Shaping a minibinder against a pyridoxamine 5'-phosphate oxidase family protein

A tryptophan on a beta strand was the most distinctive residue of this site, which it shared with a second tryptophan, several other hydrophobic side chains and a scattering of charged ones. The target was a pyridoxamine 5'-phosphate oxidase family protein from Alphaproteobacteria. All structures and changes in binding described here were computed, and none was checked by experiment.

Target sequence: MSTKEGMRAMQRSGEASSDRQAARFLASAAKVVSSARYCWLVTRSQNGGANARPMGRIRPNADEKDWIIRFVTDGRSRKVLEMRGSGRAELIFQNDGDDAFALLSGAARLLEGRSAFRRHWRDAYGTYFPGQADRENATFVEVTAQRMDLWIRGVTPEPFGLRPIILERSETGRWHVVPDMGTTVVS

Starting binder, 68 residues: MIDLAELVEMLSRATNEAEYKEVMKPVRKLFKRQFGDGNREFSEKEFRRFERQAFVIARAIRRIIEES

Backbone model:
Amino acid sequence: MSTKEGMRAMQRSGEASSDRQAARFLASAAKVVSSARYCWLVTRSQNGGANARPMGRIRPNADEKDWIIRFVTDGRSRKVLEMRGSGRAELIFQNDGDDAFALLSGAARLLEGRSAFRRHWRDAYGTYFPGQADRENATFVEVTAQRMDLWIRGVTPEPFGLRPIILERSETGRWHVVPDMGTTVVS
Amino acid sequence: MIDLAELVEMLSRATNEAEYKEVMKPVRKLFKRQFGDGNREFSEKEFRRFERQAFVIARAIRRIIEES
Repeated sequence: MSTKEGMRAMQRSGEASSDRQAARFLASAAKVVSSARYCWLVTRSQNGGANARPMGRIRPNADEKDWIIRFVTDGRSRKVLEMRGSGRAELIFQNDGDDAFALLSGAARLLEGRSAFRRHWRDAYGTYFPGQADRENATFVEVTAQRMDLWIRGVTPEPFGLRPIILERSETGRWHVVPDMGTTVVS
Repeated sequence: MIDLAELVEMLSRATNEAEYKEVMKPVRKLFKRQFGDGNREFSEKEFRRFERQAFVIARAIRRIIEES
């Protein structure tokens, strides 16, 4: 049984265990994202650095099946200009009560024009876009997560903050736990 | 005070818990001096929350710069 049959059975057992492990971490990440009242948005600045700000006025809408985070913001803002230029965003969700953080890294897509507005606009947004000019500049952003870094009490390794659980999304959309290279010295 | 970009750089170089603690030692000292002198309610719990948030933000900043 250490033959072809044994190797196939061992491979299937390893894949099922890896899939269960990834599913557990995704469920933990979804809990962090759904419980957060706000997130941090990190964007690439024009000067080669980065800008970070909390996004708390309108709660982002999370599709945790496909891991798409959607939010509305002012299209005239620096953050929109920066995402238009880079096509990337980092989102940090945290639950302070549970000492839990989820860092989602992905492609940022701007949804613009009348069709996008009709599809994604919700009447509740009107409070934050009271004038015609505000509504005309309302811009929807979709961040499609391709990688997650997780720091969750009772789930991720100690000491807290140094060794996240990292998941990456394959070309087929399947999530995998990947090795944490964060203990390696940055060259 | 400590520049956020400089803190990100220092944290990104830590490879183990001991190195991490050494990087954070001057940050913790500065934090206690600034808030301890003007805020008697400073606590270790508040510093740990700041420390964790700063580390995660630093990692995000590093990543978005590297992705460009």

The starting binder laid its third helix across the target's strands. Binder V56, I57, A60 and I64 formed a hydrophobic stripe against target W40, V42, I92, F101, L103 and W151, while binder R59 and R63 made salt bridges to target D149. Each variant was made from, and compared with, the best design so far, called the baseline.

Applied to the starting design, I64R with S68D was predicted to disfavor binding heavily. Binder I64, late in helix 3, had rested against target V42, T43, R44 and R88 through E90, and S68, in the tail, had hydrogen-bonded to target R44. The variant could not be placed reliably on the target. A long cation may have been a poor fit for a snug position flanked by target arginines, though the two mutations were not separated. Both were dropped.

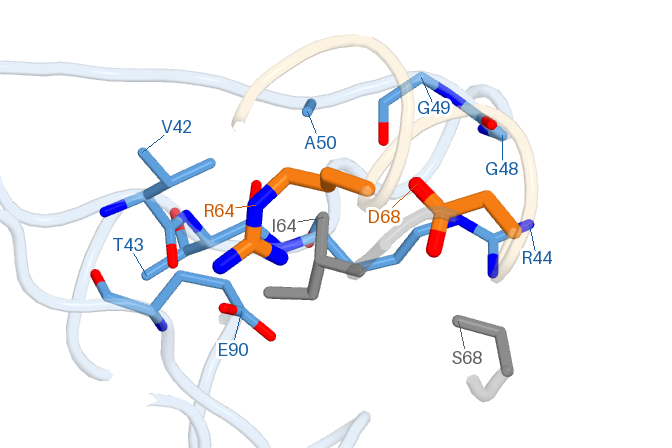
I64R and S68D laid onto the earlier pose near target V42, R44 and E90, with old side chains gray, new ones orange and target residues blue. Dashes in these pictures mark polar contacts in a single prediction; the text goes by what most predictions agree on, which may be fewer bonds.

For the binder carrying A5Q, predicted association with the target was favored over the baseline. The alanine, in helix 1, had made no lasting contact, whereas glutamine hydrogen-bonded to target N51. Its longer side chain and terminal amide probably gave the binder a foothold outside helix 3. A5Q was carried forward.

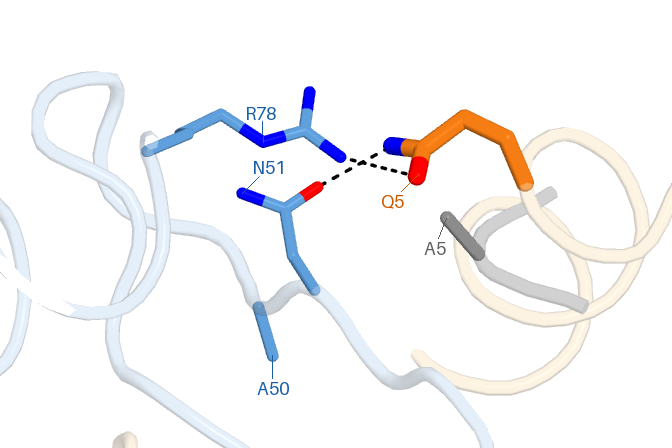
A5Q near target A50, N51 and R78, with the old binder laid onto the new pose.

The A60P variant was expected to leave the binder far less able to bind. Binder A60 had sat against target V42, E90, I92 and L103, and with proline no dependable complex emerged. Proline lacks the backbone NH that a helix uses for hydrogen bonding, so it probably distorted helix 3 in the middle of the interface. Alanine stayed.

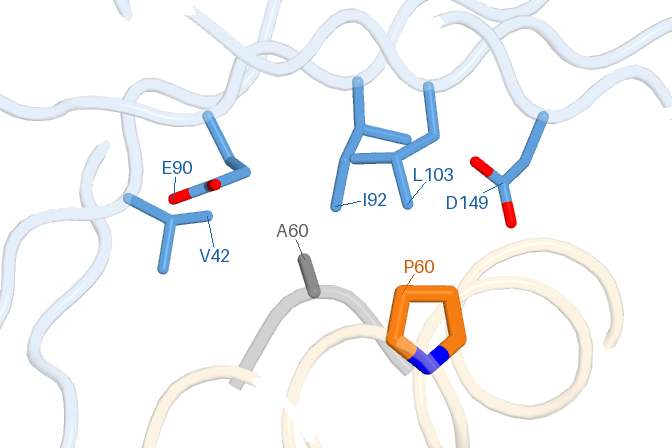
A60P with target V42, E90, I92 and L103.

Bearing V8F and Q53M, the binder was modelled to bind the target more strongly. In helix 1, V8 had only grazed target A52, while F8 reached target W40. In helix 3, Q53 had touched target W40 and hydrogen-bonded to target Q94; methionine gave up that bond but lay against both residues and target F101. Binder Q5 also gained a hydrogen bond to the backbone of target A52, although binder R52 lost its salt bridge to target D99. Better nonpolar cover around the tryptophan was a plausible cause, but neither mutation could be credited alone. Both entered the baseline.

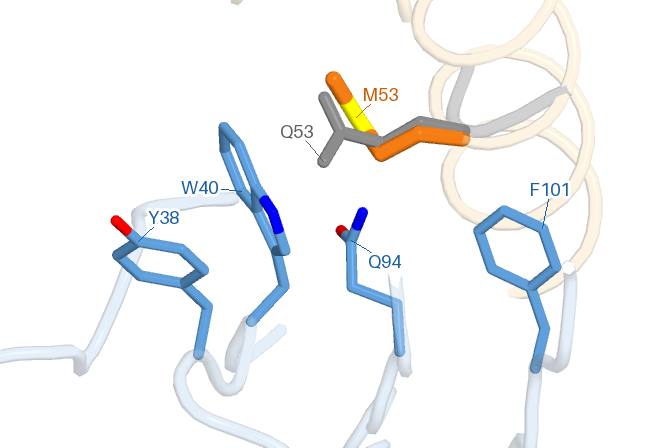
Q53M with target Y38, W40, Q94 and F101.

Calculations indicated that M53E disfavored complex formation. Glutamate made hydrogen bonds to target Y38, W40 and Q94, but lost methionine's nonpolar contact with target W40 and F101. A carboxylate must shed water to enter an aromatic patch, and the new bonds probably did not repay that cost. Methionine was retained.

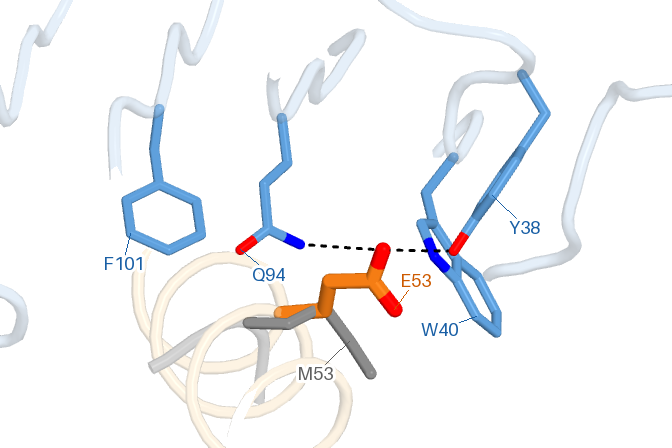
M53E with target Y38, W40, Q94 and F101.

R49Q was evaluated next, and this binder was predicted to bind about as strongly as the baseline. Binder R49, in helix 3, had only brushed the target loop at N95 and G97, and glutamine likewise skimmed target D96. The positive charge apparently contributed little here. The mutation was not kept.

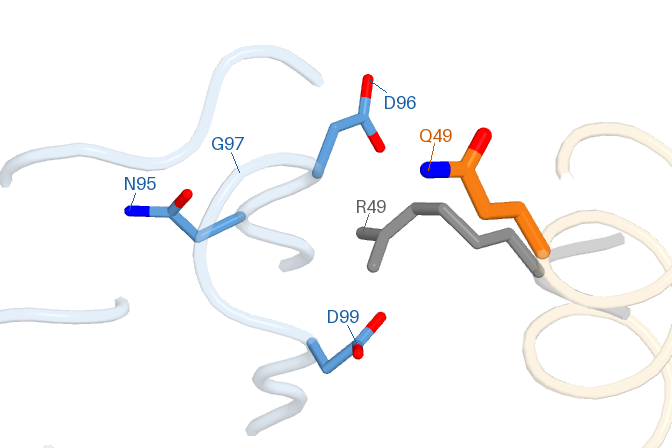
R49Q beside target N95, D96, G97 and D99.

Applied to the baseline, F55Y was computed to be roughly binding-neutral. Phenylalanine at this helix 3 position had leaned on target V185, and tyrosine kept that contact while adding target W151. Either aromatic ring seemed to serve, with no evident reward for the hydroxyl. F55 remained.

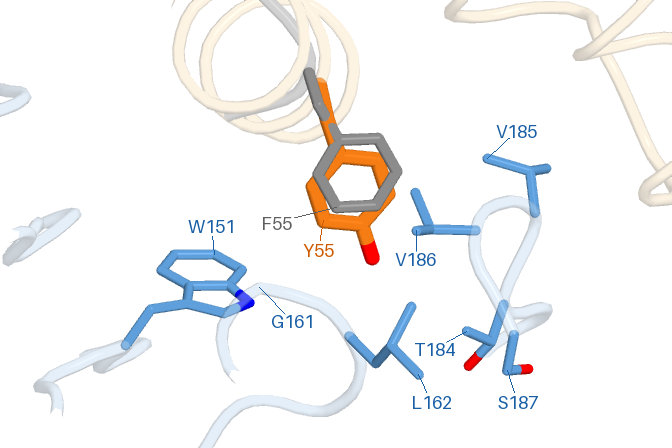
F55Y with target W151, G161 and V185.

For the binder carrying R49E, predicted association was strongly disfavored relative to the baseline. Where arginine had made only glancing contact, glutamate put a negative charge close to target D96, in a stretch that also held D98 and D99. Binder R59 also lost its contact with target L103 and its salt bridge to target D180. Since neutral glutamine had been tolerated, repulsion was a likelier explanation than the loss of arginine. R49E was discarded.

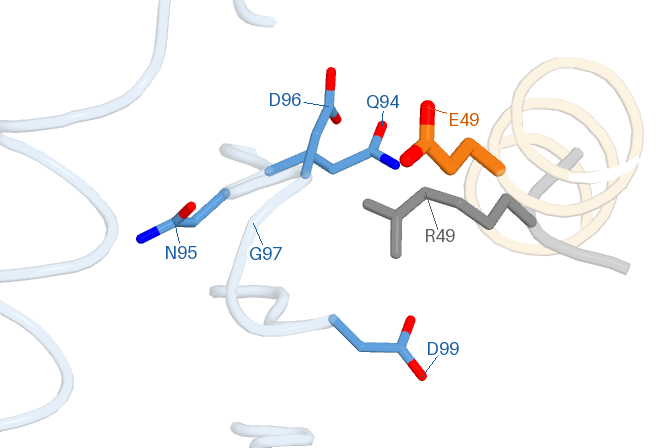
R49E beside target Q94, N95, D96 and D99.

The variant combining I64K and I65V was expected to be much less able to bind. Binder I64 had nestled among target V42, R44, R88 and E90, while I65 had touched target R44, G49 and A50 and hydrogen-bonded through its backbone to that arginine. No trustworthy bound arrangement was found. The result echoed the earlier arginine at position 64 and suggested that positive charge was unwelcome there, although each case included another mutation. Both isoleucines stayed.

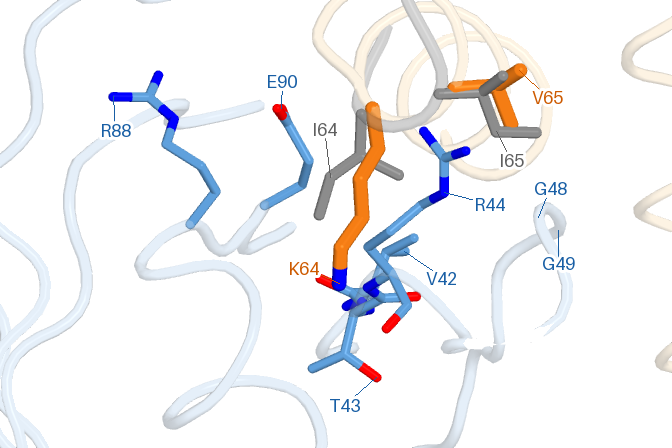
I64K and I65V laid onto the earlier pose near target V42, R44, G49, R88 and E90.

Bearing R59G, the binder was modelled to bind far less strongly. This helix 3 arginine had stretched over target L103 and W151, formed salt bridges with target D149 and D180, and hydrogen-bonded to target T184. Glycine held on to none of them. Stripping away the side chain probably left the hydrophobic surface uncovered, and glycine's flexibility may also have loosened the helix. The baseline was unchanged.

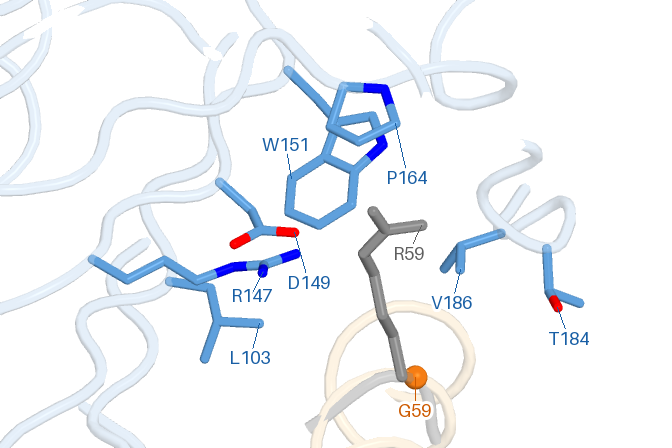
R59G with target L103, R147, D149, W151 and T184.

Calculations indicated that E9F was about neutral toward complex formation. The helix 1 glutamate had scarcely reached target A50, and phenylalanine found no consistent partner. A large hydrophobic side chain presumably offered little without a surface to bury it against. E9F was left out.

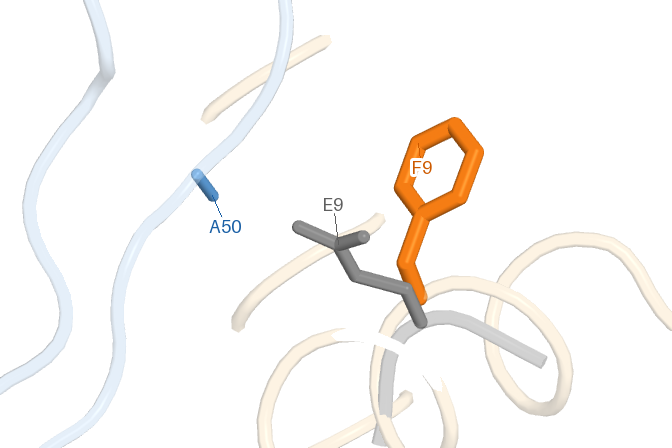
E9F near target A50.

When Y20R was evaluated, the binder was predicted to bind more strongly than the baseline. Binder Y20, in helix 2, had rested on target V185, whereas arginine made only marginal contact with target T183. The contacts did not explain the gain. Y20R joined the baseline.

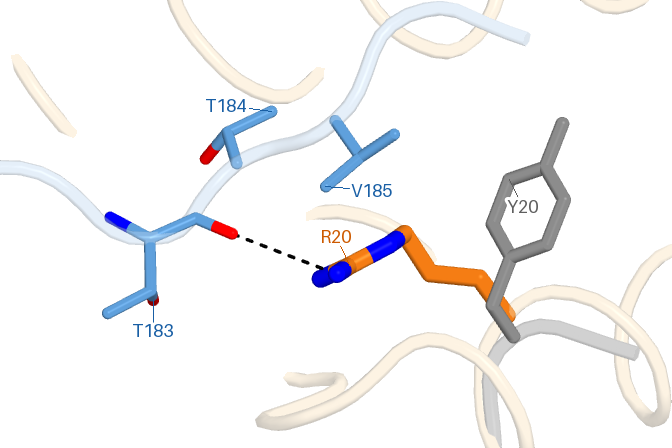
Y20R near target T183, T184 and V185.

Applied to this baseline, E51L with M53Q was predicted to disfavor binding severely. In helix 3, E51 had had no regular target partner, while M53 had covered target W40 and F101. The variant's position on the target was too uncertain to read contacts from. Losing methionine's packing may have contributed, but the starting design had docked with glutamine there, so an indirect effect of leucine was also possible. Neither mutation was kept.

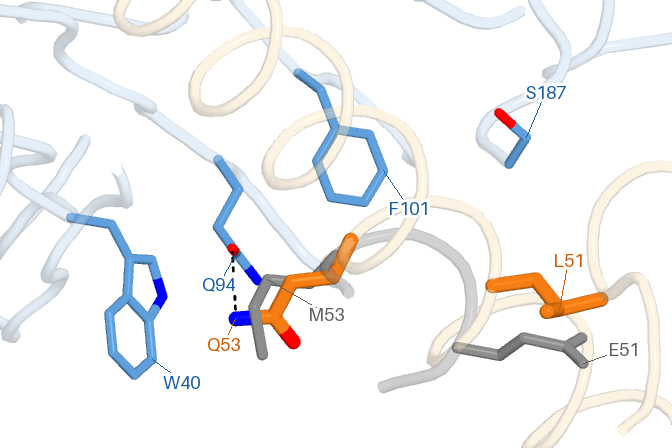
M53Q and E51L with target W40, Q94, F101 and S187.

For the binder carrying R52Q and R62E, both in helix 3, computed association was disfavored relative to the baseline. Glutamine preserved R52's contacts with target F101 and F160, removed a positive charge near target R153, and hydrogen-bonded to the backbone of target G161. Position 62 had no stable contact before or after. In helix 1, however, Q5 lost its hydrogen bonds to the target backbone and F8 left target W40. Those distant losses may have outweighed the local gains, with no way to tell which mutation caused them. Both arginines stayed.

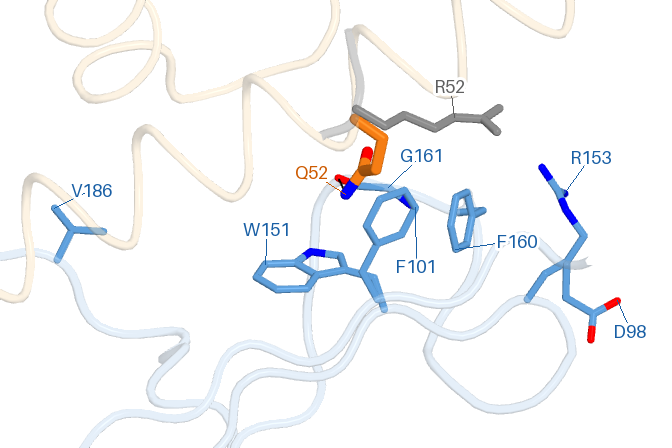
R52Q with target F101, R153, F160 and G161.

The R59Y variant was expected to leave the binder about as able to bind as before. Tyrosine covered target L103 and W151 as arginine had, and traded the salt bridges to target D149 and D180 for a hydrogen bond to D149. It also removed a positive charge from beside target R147. Read alongside the glycine variant, this suggested that the position needed bulk and a polar tip more than charge itself. The baseline kept arginine.

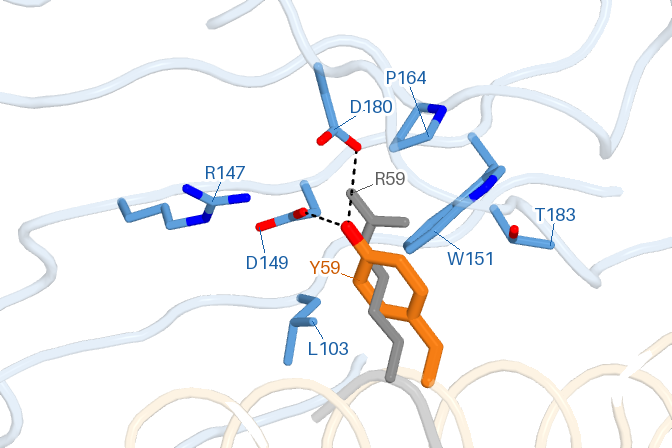
R59Y with target L103, R147, D149, W151 and D180.

Bearing V27A together with R59Y, the binder was modelled to bind more strongly. Tyrosine again lay on target L103 and W151 and hydrogen-bonded to target D149, now also reaching target P164. Position 27, in helix 2, made no persistent target contact as either valine or alanine, but F35 in the same helix newly met target W40. Because R59Y alone had been neutral, the gain appeared to depend on V27A, by itself or in concert with tyrosine. The smaller side chain perhaps let the helices settle differently. Both mutations were carried forward.

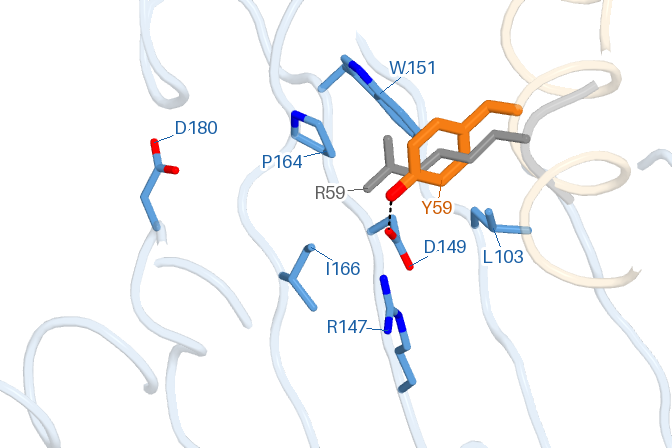
R59Y with target L103, D149, W151, P164 and I166.

Calculations indicated that R63Y was essentially neutral toward complex formation. Binder R63, in helix 3, had formed salt bridges with target E90 and D149 and a hydrogen bond with target S105, while lying against target R147. Tyrosine kept only the contact with R147. Relief of the repulsion between the arginines may have offset the lost polar bonds. R63 was retained.

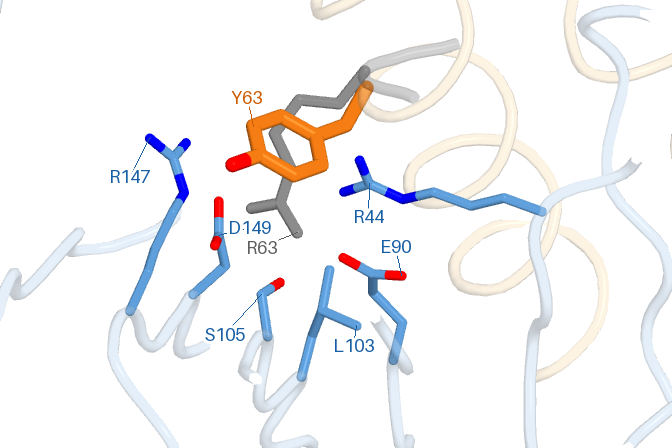
R63Y with target E90, S105, R147 and D149.

The best design overall therefore carried A5Q, V8F, Y20R, V27A, Q53M and R59Y. It was predicted to bind far better than the starting design, and its interface was modelled with confidence.

Final binder: MIDLQELFEMLSRATNEAERKEVMKPARKLFKRQFGDGNREFSEKEFRRFERMAFVIAYAIRRIIEES

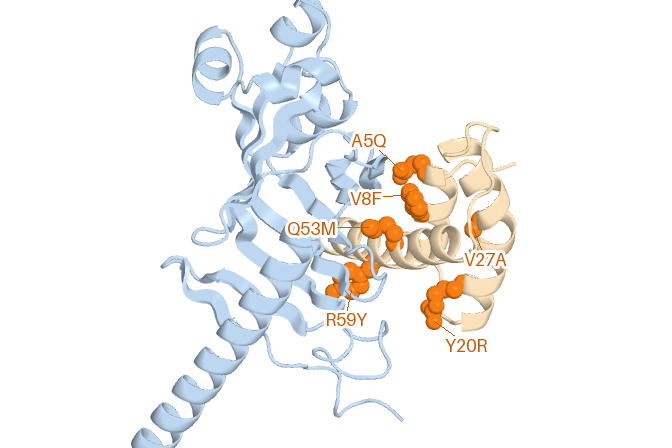
The whole final complex, with the target pale blue, the binder pale orange and side chains that differ from the start as orange spheres.

Taken together, the predictions favored an unbroken third helix with a nonpolar face against the target's strands. Binder M53, V56 and I57 covered the patch formed by target W40, I92, F101 and W151, with a small alanine at 60 and an isoleucine at 64 continuing the stripe. Binder position 59 suited a large side chain, arginine or tyrosine, that could cover target L103 and W151 and offer a polar group to target D149. Positions 55 and 63 of the binder accepted tyrosine without benefit.

The favored designs also engaged the target from the other helices, with binder Q5 hydrogen-bonding along target A50 to A52 and binder F8 and F35 gathering around target W40. They included R20 and A27 in the binder, for reasons that direct contacts did not reveal. The predictions argued against proline at binder position 60, glycine at 59, and negative charge at 49 beside the acidic loop or at 53 in the aromatic patch. Less certainly, since it was only tried alongside other mutations, they also argued against positive charge at 64.